Notes on a nanobody against a DUF3224 family protein: side chains at the interface

The target was a DUF3224 family protein from Burkholderiales, and the sequence used may be only one domain of it. Structures and binding outcomes alike were computed here, never measured.

Target sequence: MLAFGTVKLKGMDEKFDQNTGLTRSLVNHRYNGDIDAEARFECLTYAPCANTASFVGLEYLSGRIGGRTGGFILQHVGSIKAGRYESTLNVLSGSGTGDLAGIRGHGCTTWDGGAEQSSQVLLEYTFE

The site on the target was built mostly from strands. One stretch, Leu9 to Phe16, offered both backbone and side chains, with greasy residues (Leu9, Met12, Phe16) set among charged ones (Lys10, Asp13, Glu14, Lys15). Thr23, Ile80, Tyr85, Trp111 and Ser119 were also in strands, while Gln18, Gln117 and the run from Ala47 to Asn51 were in loops.

The binder was a nanobody, a single antibody domain that reaches its target mainly through three loops, CDR1, CDR2 and CDR3. Its residues are numbered sequentially along the chain, not by an antibody scheme.

Starting binder sequence: QVQLQESGGGLVQAGGSLRLSCAASGRTIYDYAMGWFRQAPGKEREFVAAISRAGLFAKYVDSVKGRFTISRDNSKNTVYLEMNSLKPEDTAVYYCGAITYVSFSNVKPEDVDYWGQGTQVTVSS

Structure prediction before any mutation:
């Protein structure tokens, strides 16, 4: 099954740690489209120079995908380069709740630095 | 220790536009969330706008939404405030600030770790 949608940043806390050079962020997301959900993304970011960063994080989504209601966790591994944001996504096995119990999947997000603070998401998913 | 220097202030008629710049030295601004604050005579310094480290999220005080835009160019170590449709109540000294820890739900002057020297903006009616 394929889900296509958009992701907007709705809120953020961020803290830079000068001892490690890492930034810890808590980000609120809103998914729209085939994924219709509120989400909370916790990530660590390392930025070795201007406009270049690597990040990892876990995102809890609560809402609806393809007409099924529940929650699940997406793992993100991604980068920011020259204002472009992209990540690889994996659904964490066993994280599905409600009608999303047994969800598995993988996908990606991209954002090209346009004026809208919105990225595109594509998720391929199945149920066990 | 980052040093911040604002520029671009001046006198402008109501309805006009200004672009403020905040140039940083000593350290890259990519380590910080960046904010603009303002202080009118006889008033406390207030939050105007803030932008996250990567530039992916920005927050504004309600009175400037739709008129002001914060942006950053980390390669130039500079933060900007584009001010359009200026009103006499926008008259103030504008300060840029660097913030190590920010909660965008409530950005306050007390959150700022390093301040610039300020630039005067005067809007005549």
């Amino acid at each position: 099954m394929l889900a296509f949608g958009t992701v907007k940043l709705k809120g953020m806390d961020e803290k830079f740690d000068q001892n490690t050079g890492l930034t810890r962020s808590l980000v609120n997301h809103r998914y729209n489209g085939d994924i219709d959900a509120e989400a909370r993304f916790e990530c660590l970011t390392y930025a070795p120079c201007a406009n270049t960063a690597s990040f990892v994080g876990l995102e809890y989504l609560s809402g609806r995908i393809g007409g099924r209601t529940g929650g699940f966790i997406l793992q993100h591994v991604g980068s920011i380069k020259a204002g472009r944001y992209e990540s690889t996504l994996n659904v964490l096995s066993g994280s599905g709740t409600g009608d999303l119990a047994g969800i598995r999947g993988h996908g990606c997000t991209t954002w090209d630095g346009g004026a809208e603070q919105s990225s595109q998401v594509l998720l391929e998913y199945t149920f066990e | 220790q980052v040093q911040l220097q604002e520029s671009g202030g001046g006198l402008v008629q109501a309805g006009g536009s200004l672009r403020l710049s905040c140039a940083a030295s000593g350290r890259t601004i990519y380590d910080y969330a960046m904010g603009w604050f303002r202080q009118a005579p006889g008033k406390e310094r207030e939050f105007v706008a803030a932008i996250s480290r990567a530039g992916l999220f920005a927050k504004y005080v309600d009175s400037v939404k739709g008129r002001f835009t914060i942006s950053r160019d980390n390669s130039k170590n500079t933060v900007y405030l584009e001010m359009n449709s200026l009103k006499p109540e926008d008259t103030a000294v504008y300060y840029c600030g660097a913030i190590t820890y920010v909660s965008f739900s409530n950005v306050k002057p007390e959150d700022v770790d390093y301040w610039g020297q300020g630039t005067q903006v005067t809007v005549s009616s």

In the starting model, CDR3 lay along the target's first strand: the binder's Thr100, Val102 and Phe104 exchanged backbone hydrogen bonds with the target's Phe16, Glu14 and Met12. From CDR2, Arg53 reached Glu14, Phe16 and Thr23, Leu56 met Tyr85 and Trp111, and Phe57 covered Leu9 to Met12. This design was the first reference. Each variant carried two replacements and was compared with the reference of its moment.

Against the reference, the Y30D/D31Y variant tied on predicted affinity, so the reference stayed. Both positions are in CDR1. Tyr30 had rested against the target's Ala47, and Asp30 kept only a marginal contact with Ala50. Tyr31 lay against the target's Phe16, as Asp31 had. The aromatic ring lost at one position and gained at the next may have roughly cancelled out.

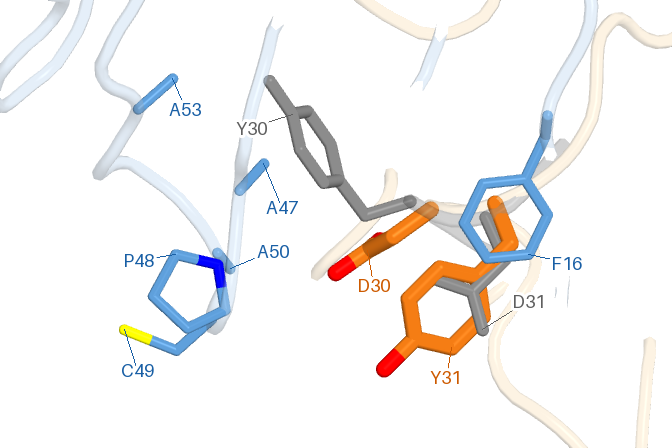
Close-up of Y30D/D31Y, with the old side chains gray, the new ones orange, and the target's Phe16, Ala47, Pro48, Cys49, Ala50 and Ala53 blue. The close-ups each come from a single predicted structure, whose polar contacts are dashed; the text follows the consensus of the predictions, so the two can differ.

Predicted binding to the target after R53G/Y101D: reduced, and by a large margin. The reference was kept. Arg53 in CDR2 had touched the target's Glu14, Phe16 and Thr23, with hydrogen bonds to Glu14 and Thr23; Tyr101 in CDR3 had covered Lys15. The variant's complex could not be modelled with confidence, so its new contacts cannot be read. Glycine has no side chain to replace what arginine did, which may be part of the reason.

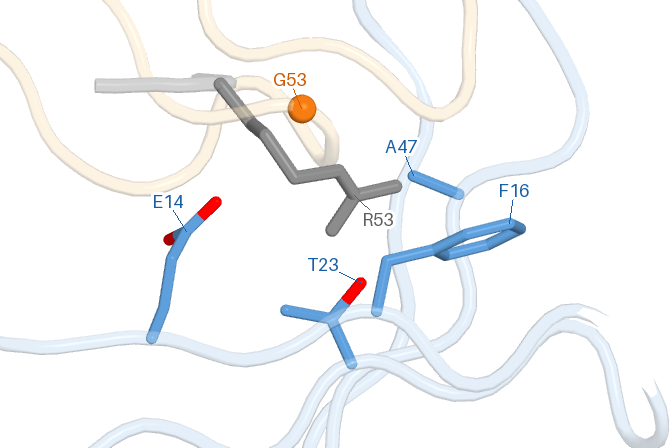
Close-up of R53G, with the target's Glu14, Phe16, Thr23 and Ala47.

If L56Q/F104W were made, binding of this binder to the target would probably be badly compromised, and the reference did not change. Leu56 in CDR2 had sat against the target's Tyr85 and Trp111. Phe104 in CDR3 had covered Met12 and shared backbone hydrogen bonds with it. No trustworthy placement came out of the modelling. Polar glutamine suits a greasy, aromatic patch less well than leucine, but the tryptophan may have mattered as much.

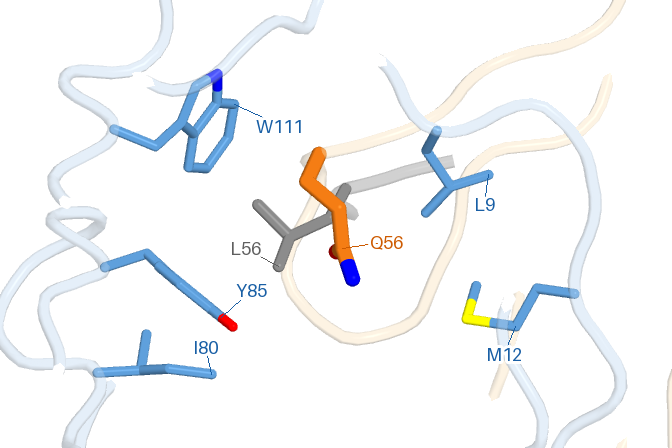
Close-up of L56Q, with the target's Leu9, Met12, Ile80, Tyr85 and Trp111.

A58Y/F104A likely made the binder, relative to the reference, a much looser binder, so it was not carried forward. Ala58 in CDR2 had only grazed the target's Gln117, whereas Phe104 had been in full contact with Met12. The model again gave no reliable pose. Alanine is much smaller than phenylalanine and would cover less of Met12, though the bulky Tyr58 cannot be cleared of blame.

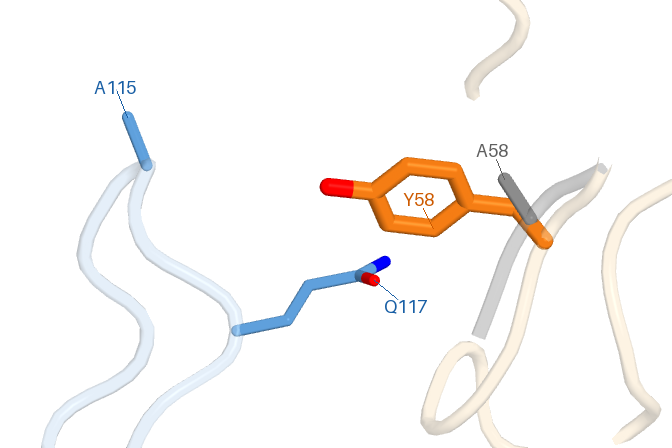
Close-up of A58Y, the variant laid onto the earlier design's pose, with the target's Ala115 and Gln117.

Probably, F57Y/Y101N left the binder binding the target more tightly, and this variant became the new reference. Tyr57 in CDR2 covered the same target residues as Phe57 had, Leu9 through Met12. Asn101 in CDR3 still lay against Lys15, and its side chain added a hydrogen bond to the backbone of the target's Phe16. Outside the CDRs, the binder's Asn74 also came to rest on Ala50. The new hydrogen bond is a plausible source of the gain, but the two replacements were not separated.

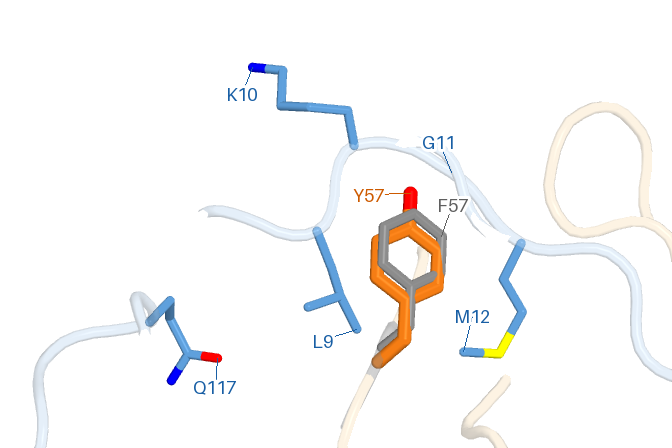
Close-up of F57Y, with the target's Leu9, Lys10, Gly11, Met12 and Gln117.

Against the target, R53Y/S103G made for a far worse binder, by prediction, and the reference stood. Arg53 had been tied to Glu14 and Thr23, and Ser103 in CDR3 had hydrogen-bonded to the target's Asp13. The variant's pose was too uncertain to show what replaced them. Tyrosine lacks the positive charge that suits the acidic Glu14, and glycine has no side chain with which to reach Asp13; either loss could have contributed.

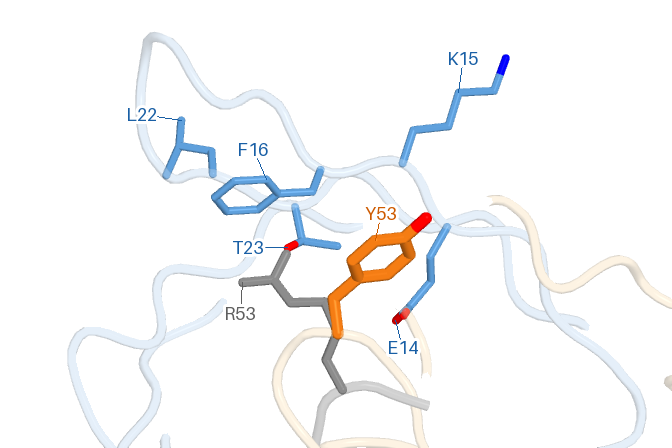
Close-up of R53Y, with the target's Glu14, Lys15, Phe16, Leu22 and Thr23.

Against the reference, the A33H/F104I variant lost on predicted affinity by a wide margin, and it was dropped. Ala33 in CDR1 had been only marginally in contact with the target's Glu14; Phe104 was still lying on Met12. No confident model was obtained. Isoleucine is greasy but not aromatic, and histidine is much larger than alanine, so the blame cannot be assigned.

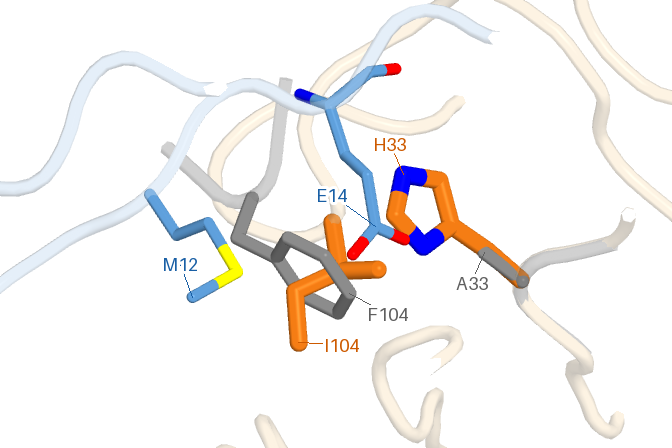
Close-up of F104I and A33H, the variant laid onto the earlier design's pose, with the target's Met12 and Glu14.

Predicted binding to the target after T100L/V102I: improved, so this variant became the reference. Both positions are in CDR3, and both kept their backbone hydrogen bonds, Leu100 with the target's Phe16 and Ile102 with Glu14. Leu100 stayed against Phe16 and also reached Gln18, while Ile102 touched what Val102 had. Nearby, the binder's Arg53 gained a salt bridge with Glu14 and gave up its hydrogen bond to Thr23. The larger, greasier leucine may have helped through its wider contact.

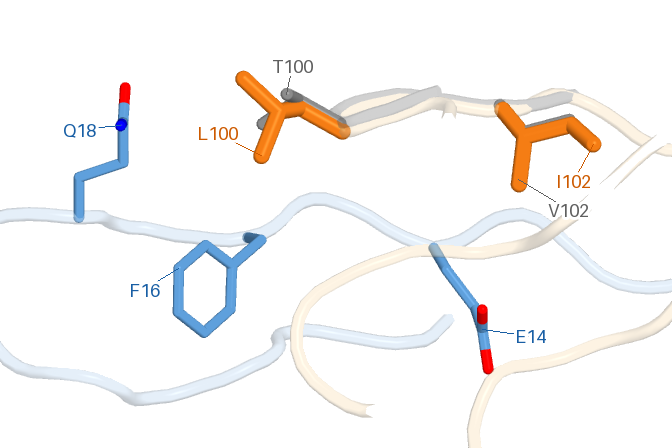
Close-up of T100L and V102I, with the target's Glu14, Phe16 and Gln18.

If D31R/L56M were made, binding of this binder to the target would probably be improved, and the variant was taken as the reference. Yet its contacts looked no richer. Arg31 in CDR1 only skimmed the target's Phe16, where Asp31 had rested on it. Met56 in CDR2 kept Tyr85 and Trp111 but let go of Ile80. The listed contacts do not explain the gain, nor do they show which replacement brought it.

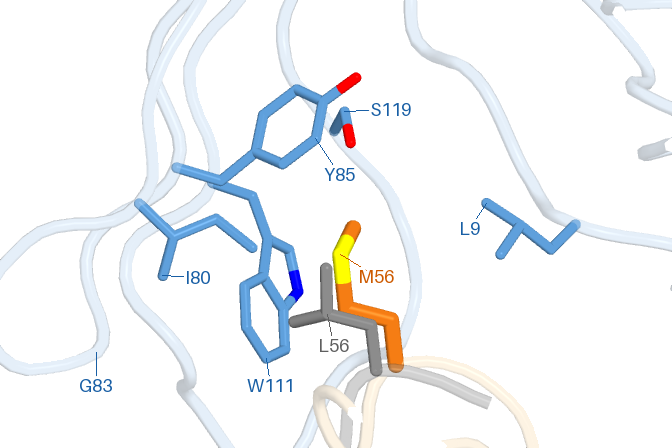
Close-up of L56M, with the target's Leu9, Ile80, Gly83, Tyr85, Trp111 and Ser119.

L100G/N101L likely made the binder, relative to the reference, a much looser binder, and the reference was retained. Gly100 kept the backbone hydrogen bonds with the target's Phe16 but lost the side-chain contact. Leu101 still lay on Lys15, without the hydrogen bond Asn101 had made to the backbone of Phe16. Arg53 lost its salt bridge with Glu14, and Tyr30 its contact with Pro48, although Arg31 now lay on Phe16. Leucine cannot form a side-chain hydrogen bond, which fits the loss without accounting for all of it.

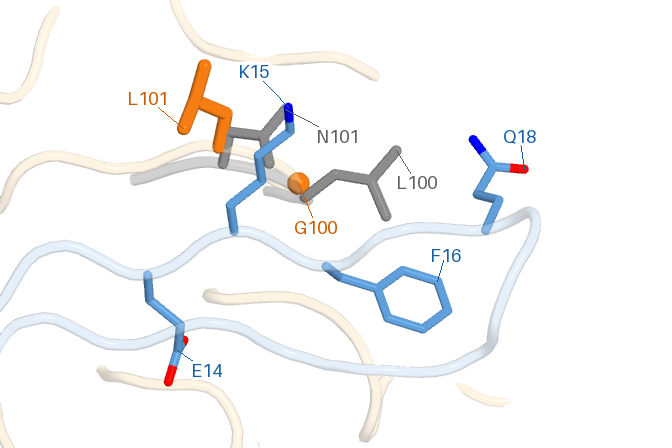
Close-up of L100G and N101L, with the target's Glu14, Lys15, Phe16 and Gln18.

Probably, A33N/F104V left the binder binding the target far less tightly, and the reference was unchanged. Asn33 remained at the margin of the target's Glu14, much as Ala33 had. Val104, however, only brushed Met12 and lost the backbone hydrogen bonds there. Ser52 came off Met12 as well, and Arg53 and Leu100 lost backbone hydrogen bonds to Glu14 and Phe16. Valine is smaller than phenylalanine, which may explain the thin contact with Met12.

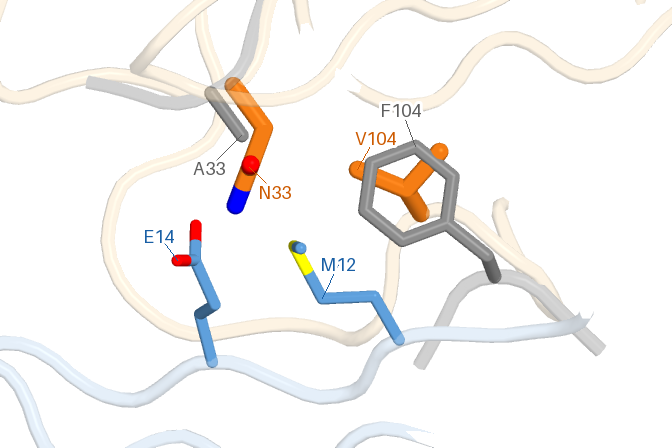
Close-up of F104V and A33N, with the target's Met12 and Glu14.

Against the target, L100H/F104W made for a much worse binder, by prediction, and it was set aside. His100 touched the target's Phe16 and Gln18 and hydrogen-bonded to Gln18, but the backbone hydrogen bonds with Phe16 were gone. Trp104 still covered Met12; its backbone now bonded to Asp13 instead of Met12. Arg53 lost its backbone hydrogen bond to Glu14. Tryptophan's greater size may have disturbed this stretch, though histidine changed at the same time.

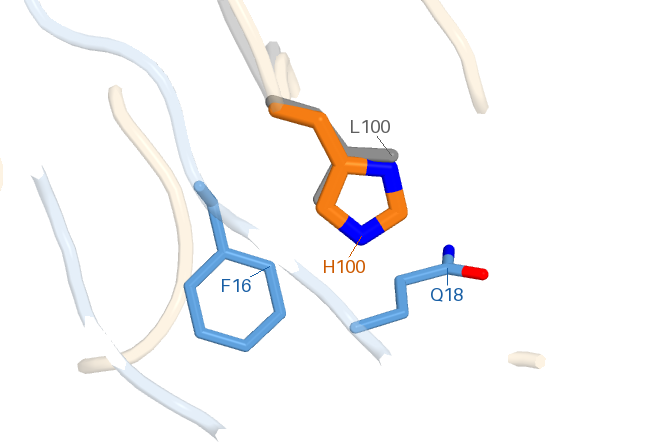
Close-up of L100H, with the target's Phe16 and Gln18.

Against the reference, the G55W/N101Q variant lost on predicted affinity, plainly but not drastically, and the reference held. Gly55 in CDR2 had barely met the target's Trp111. Trp55 settled on Met12, Phe41, Cys43, Phe55 and Tyr85, but Met56 lost both Tyr85 and Trp111, and Ser52 lost Met12. Gln101 kept Asn101's contacts with Lys15 and Phe16. The bulky tryptophan probably displaced its neighbours, so its own new contacts came at a cost.

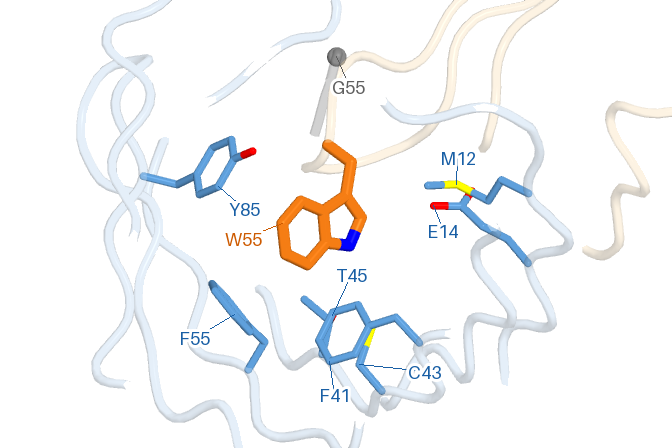
Close-up of G55W, the old binder laid onto the new pose, with the target's Met12, Glu14, Phe41, Cys43, Thr45, Phe55 and Tyr85.

Predicted binding to the target after Y30W/N101G: reduced, so the reference stayed in place. Tyr30 had lain across the target's Ala47 to Ala50, its side chain hydrogen-bonded to the backbone of Pro48. Trp30 kept only Cys49 and Ala50. Gly101 lost the hydrogen bond to Phe16 and nearly all contact with Lys15. Arg53 also lost its salt bridge with Glu14, while Arg31 gained a hydrogen bond to the backbone of Ala47. Glycine's missing side chain is one likely cause; the change at position 30 may be another.

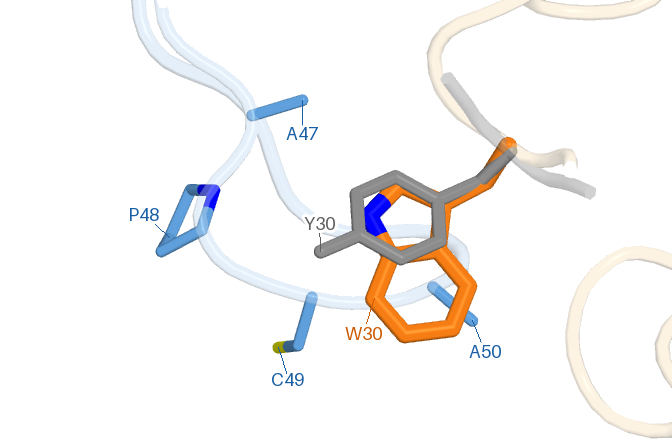
Close-up of Y30W, with the target's Ala47, Pro48, Cys49 and Ala50.

If Y57F/I102V were made, binding of this binder to the target would probably be untouched, and the reference was not replaced. Phe57 still covered Leu9 to Met12 of the target but gave up the hydrogen bond from Tyr57's side chain to the backbone of Lys10. Val102 kept its backbone hydrogen bonds and side-chain contact with Glu14. Both replacements were conservative in size and greasiness, which may be why little changed.

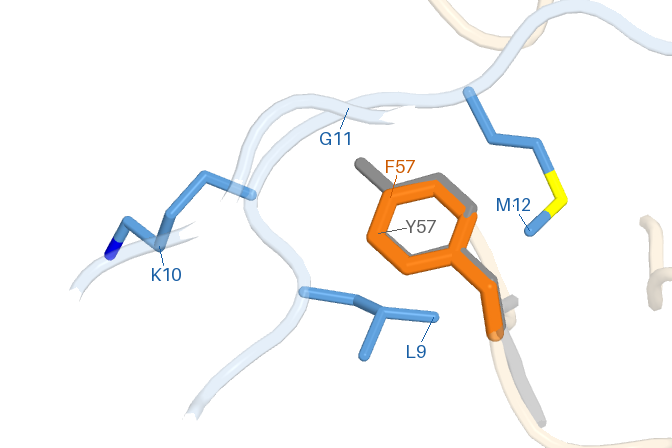
Close-up of Y57F, with the target's Leu9, Lys10, Gly11 and Met12.

R53K/I102T likely made the binder, relative to the reference, a looser binder, and it went no further. Lys53 reproduced Arg53's listed contacts, including the salt bridge with the target's Glu14. Thr102 kept its backbone hydrogen bonds to Glu14 but lost the side-chain contact, and Leu100 lost its backbone hydrogen bonds with Phe16. Threonine is more polar than isoleucine, a possible reason, though lysine may not be a full substitute for arginine either.

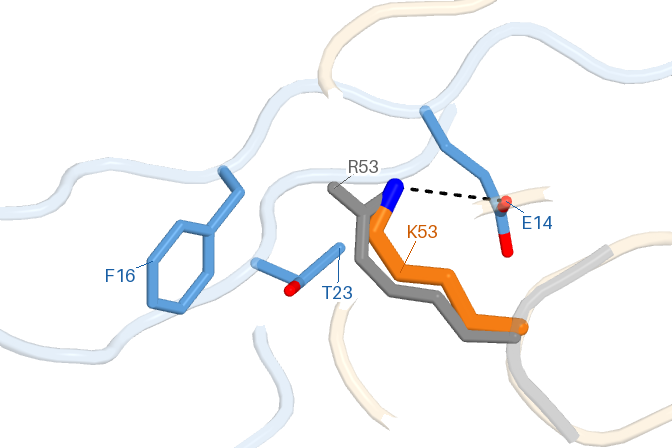
Close-up of R53K, with the target's Glu14, Phe16 and Thr23.

Probably, Y57S/F104L left the binder binding the target far less tightly, and the reference remained. Ser57 touched only Met12, where Tyr57 had covered Leu9 to Met12 and bonded to the backbone of Lys10. Leu104 kept the listed contacts of Phe104, backbone hydrogen bonds included. The small serine side chain leaves much of the strand uncovered, a likely contributor, but the leucine was not tested apart from it.

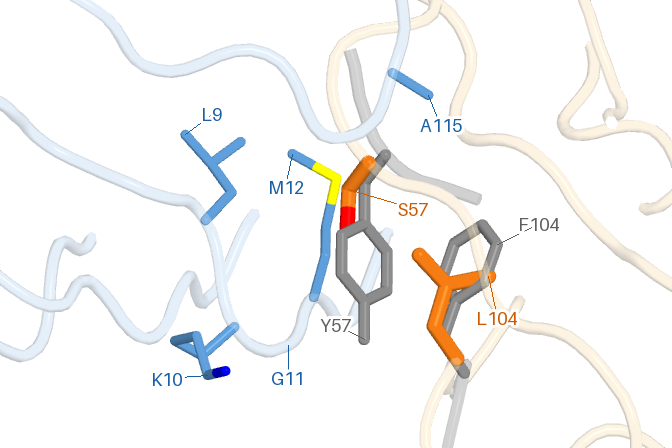
Close-up of Y57S and F104L, with the target's Leu9, Lys10, Gly11, Met12 and Ala115.

The best design overall was therefore the D31R/L56M variant, which also carried F57Y, Y101N, T100L and V102I. It was predicted to bind far more tightly than the starting design, with a confidently modelled interface.

Final binder sequence: QVQLQESGGGLVQAGGSLRLSCAASGRTIYRYAMGWFRQAPGKEREFVAAISRAGMYAKYVDSVKGRFTISRDNSKNTVYLEMNSLKPEDTAVYYCGAILNISFSNVKPEDVDYWGQGTQVTVSS

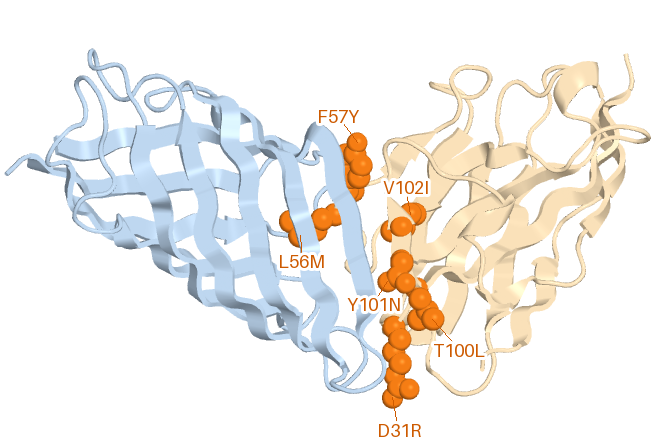
The whole final complex, with the target pale blue, the binder pale orange, and the side chains that differ from the start shown as orange spheres.

What did this target want from a binder, as far as the predictions go? They favored a CDR3 whose backbone pairs with the target's Met12, Glu14 and Phe16 through positions 104, 102 and 100. Position 104 favored phenylalanine: tryptophan, alanine, isoleucine, valine and leucine all came with large losses, though always beside a second replacement. Position 102 favored a greasy side chain, with valine and isoleucine close to equal and threonine suspect. Leucine suited position 100 in the best design, while glycine and histidine appeared only in much weaker variants. Asparagine suited position 101, where it could reach the backbone of Phe16; glutamine made the same contacts, but in a weaker variant.

In CDR2, arginine at position 53 matched the acidic Glu14. Glycine and tyrosine there are best avoided, and even lysine came with a loss. Position 57 favored a broad aromatic ring over serine, with little to choose between tyrosine and phenylalanine. Position 56 favored methionine or leucine against Tyr85 and Trp111, and glutamine looks risky. In CDR1, tyrosine at position 30 covered the Ala47 to Ala50 loop well, and arginine at 31 accompanied a gain that its contacts do not explain. Bulk at positions 33, 55 and 58, and the loss of serine at 103, are better avoided, but only provisionally, since each was tried alongside another change.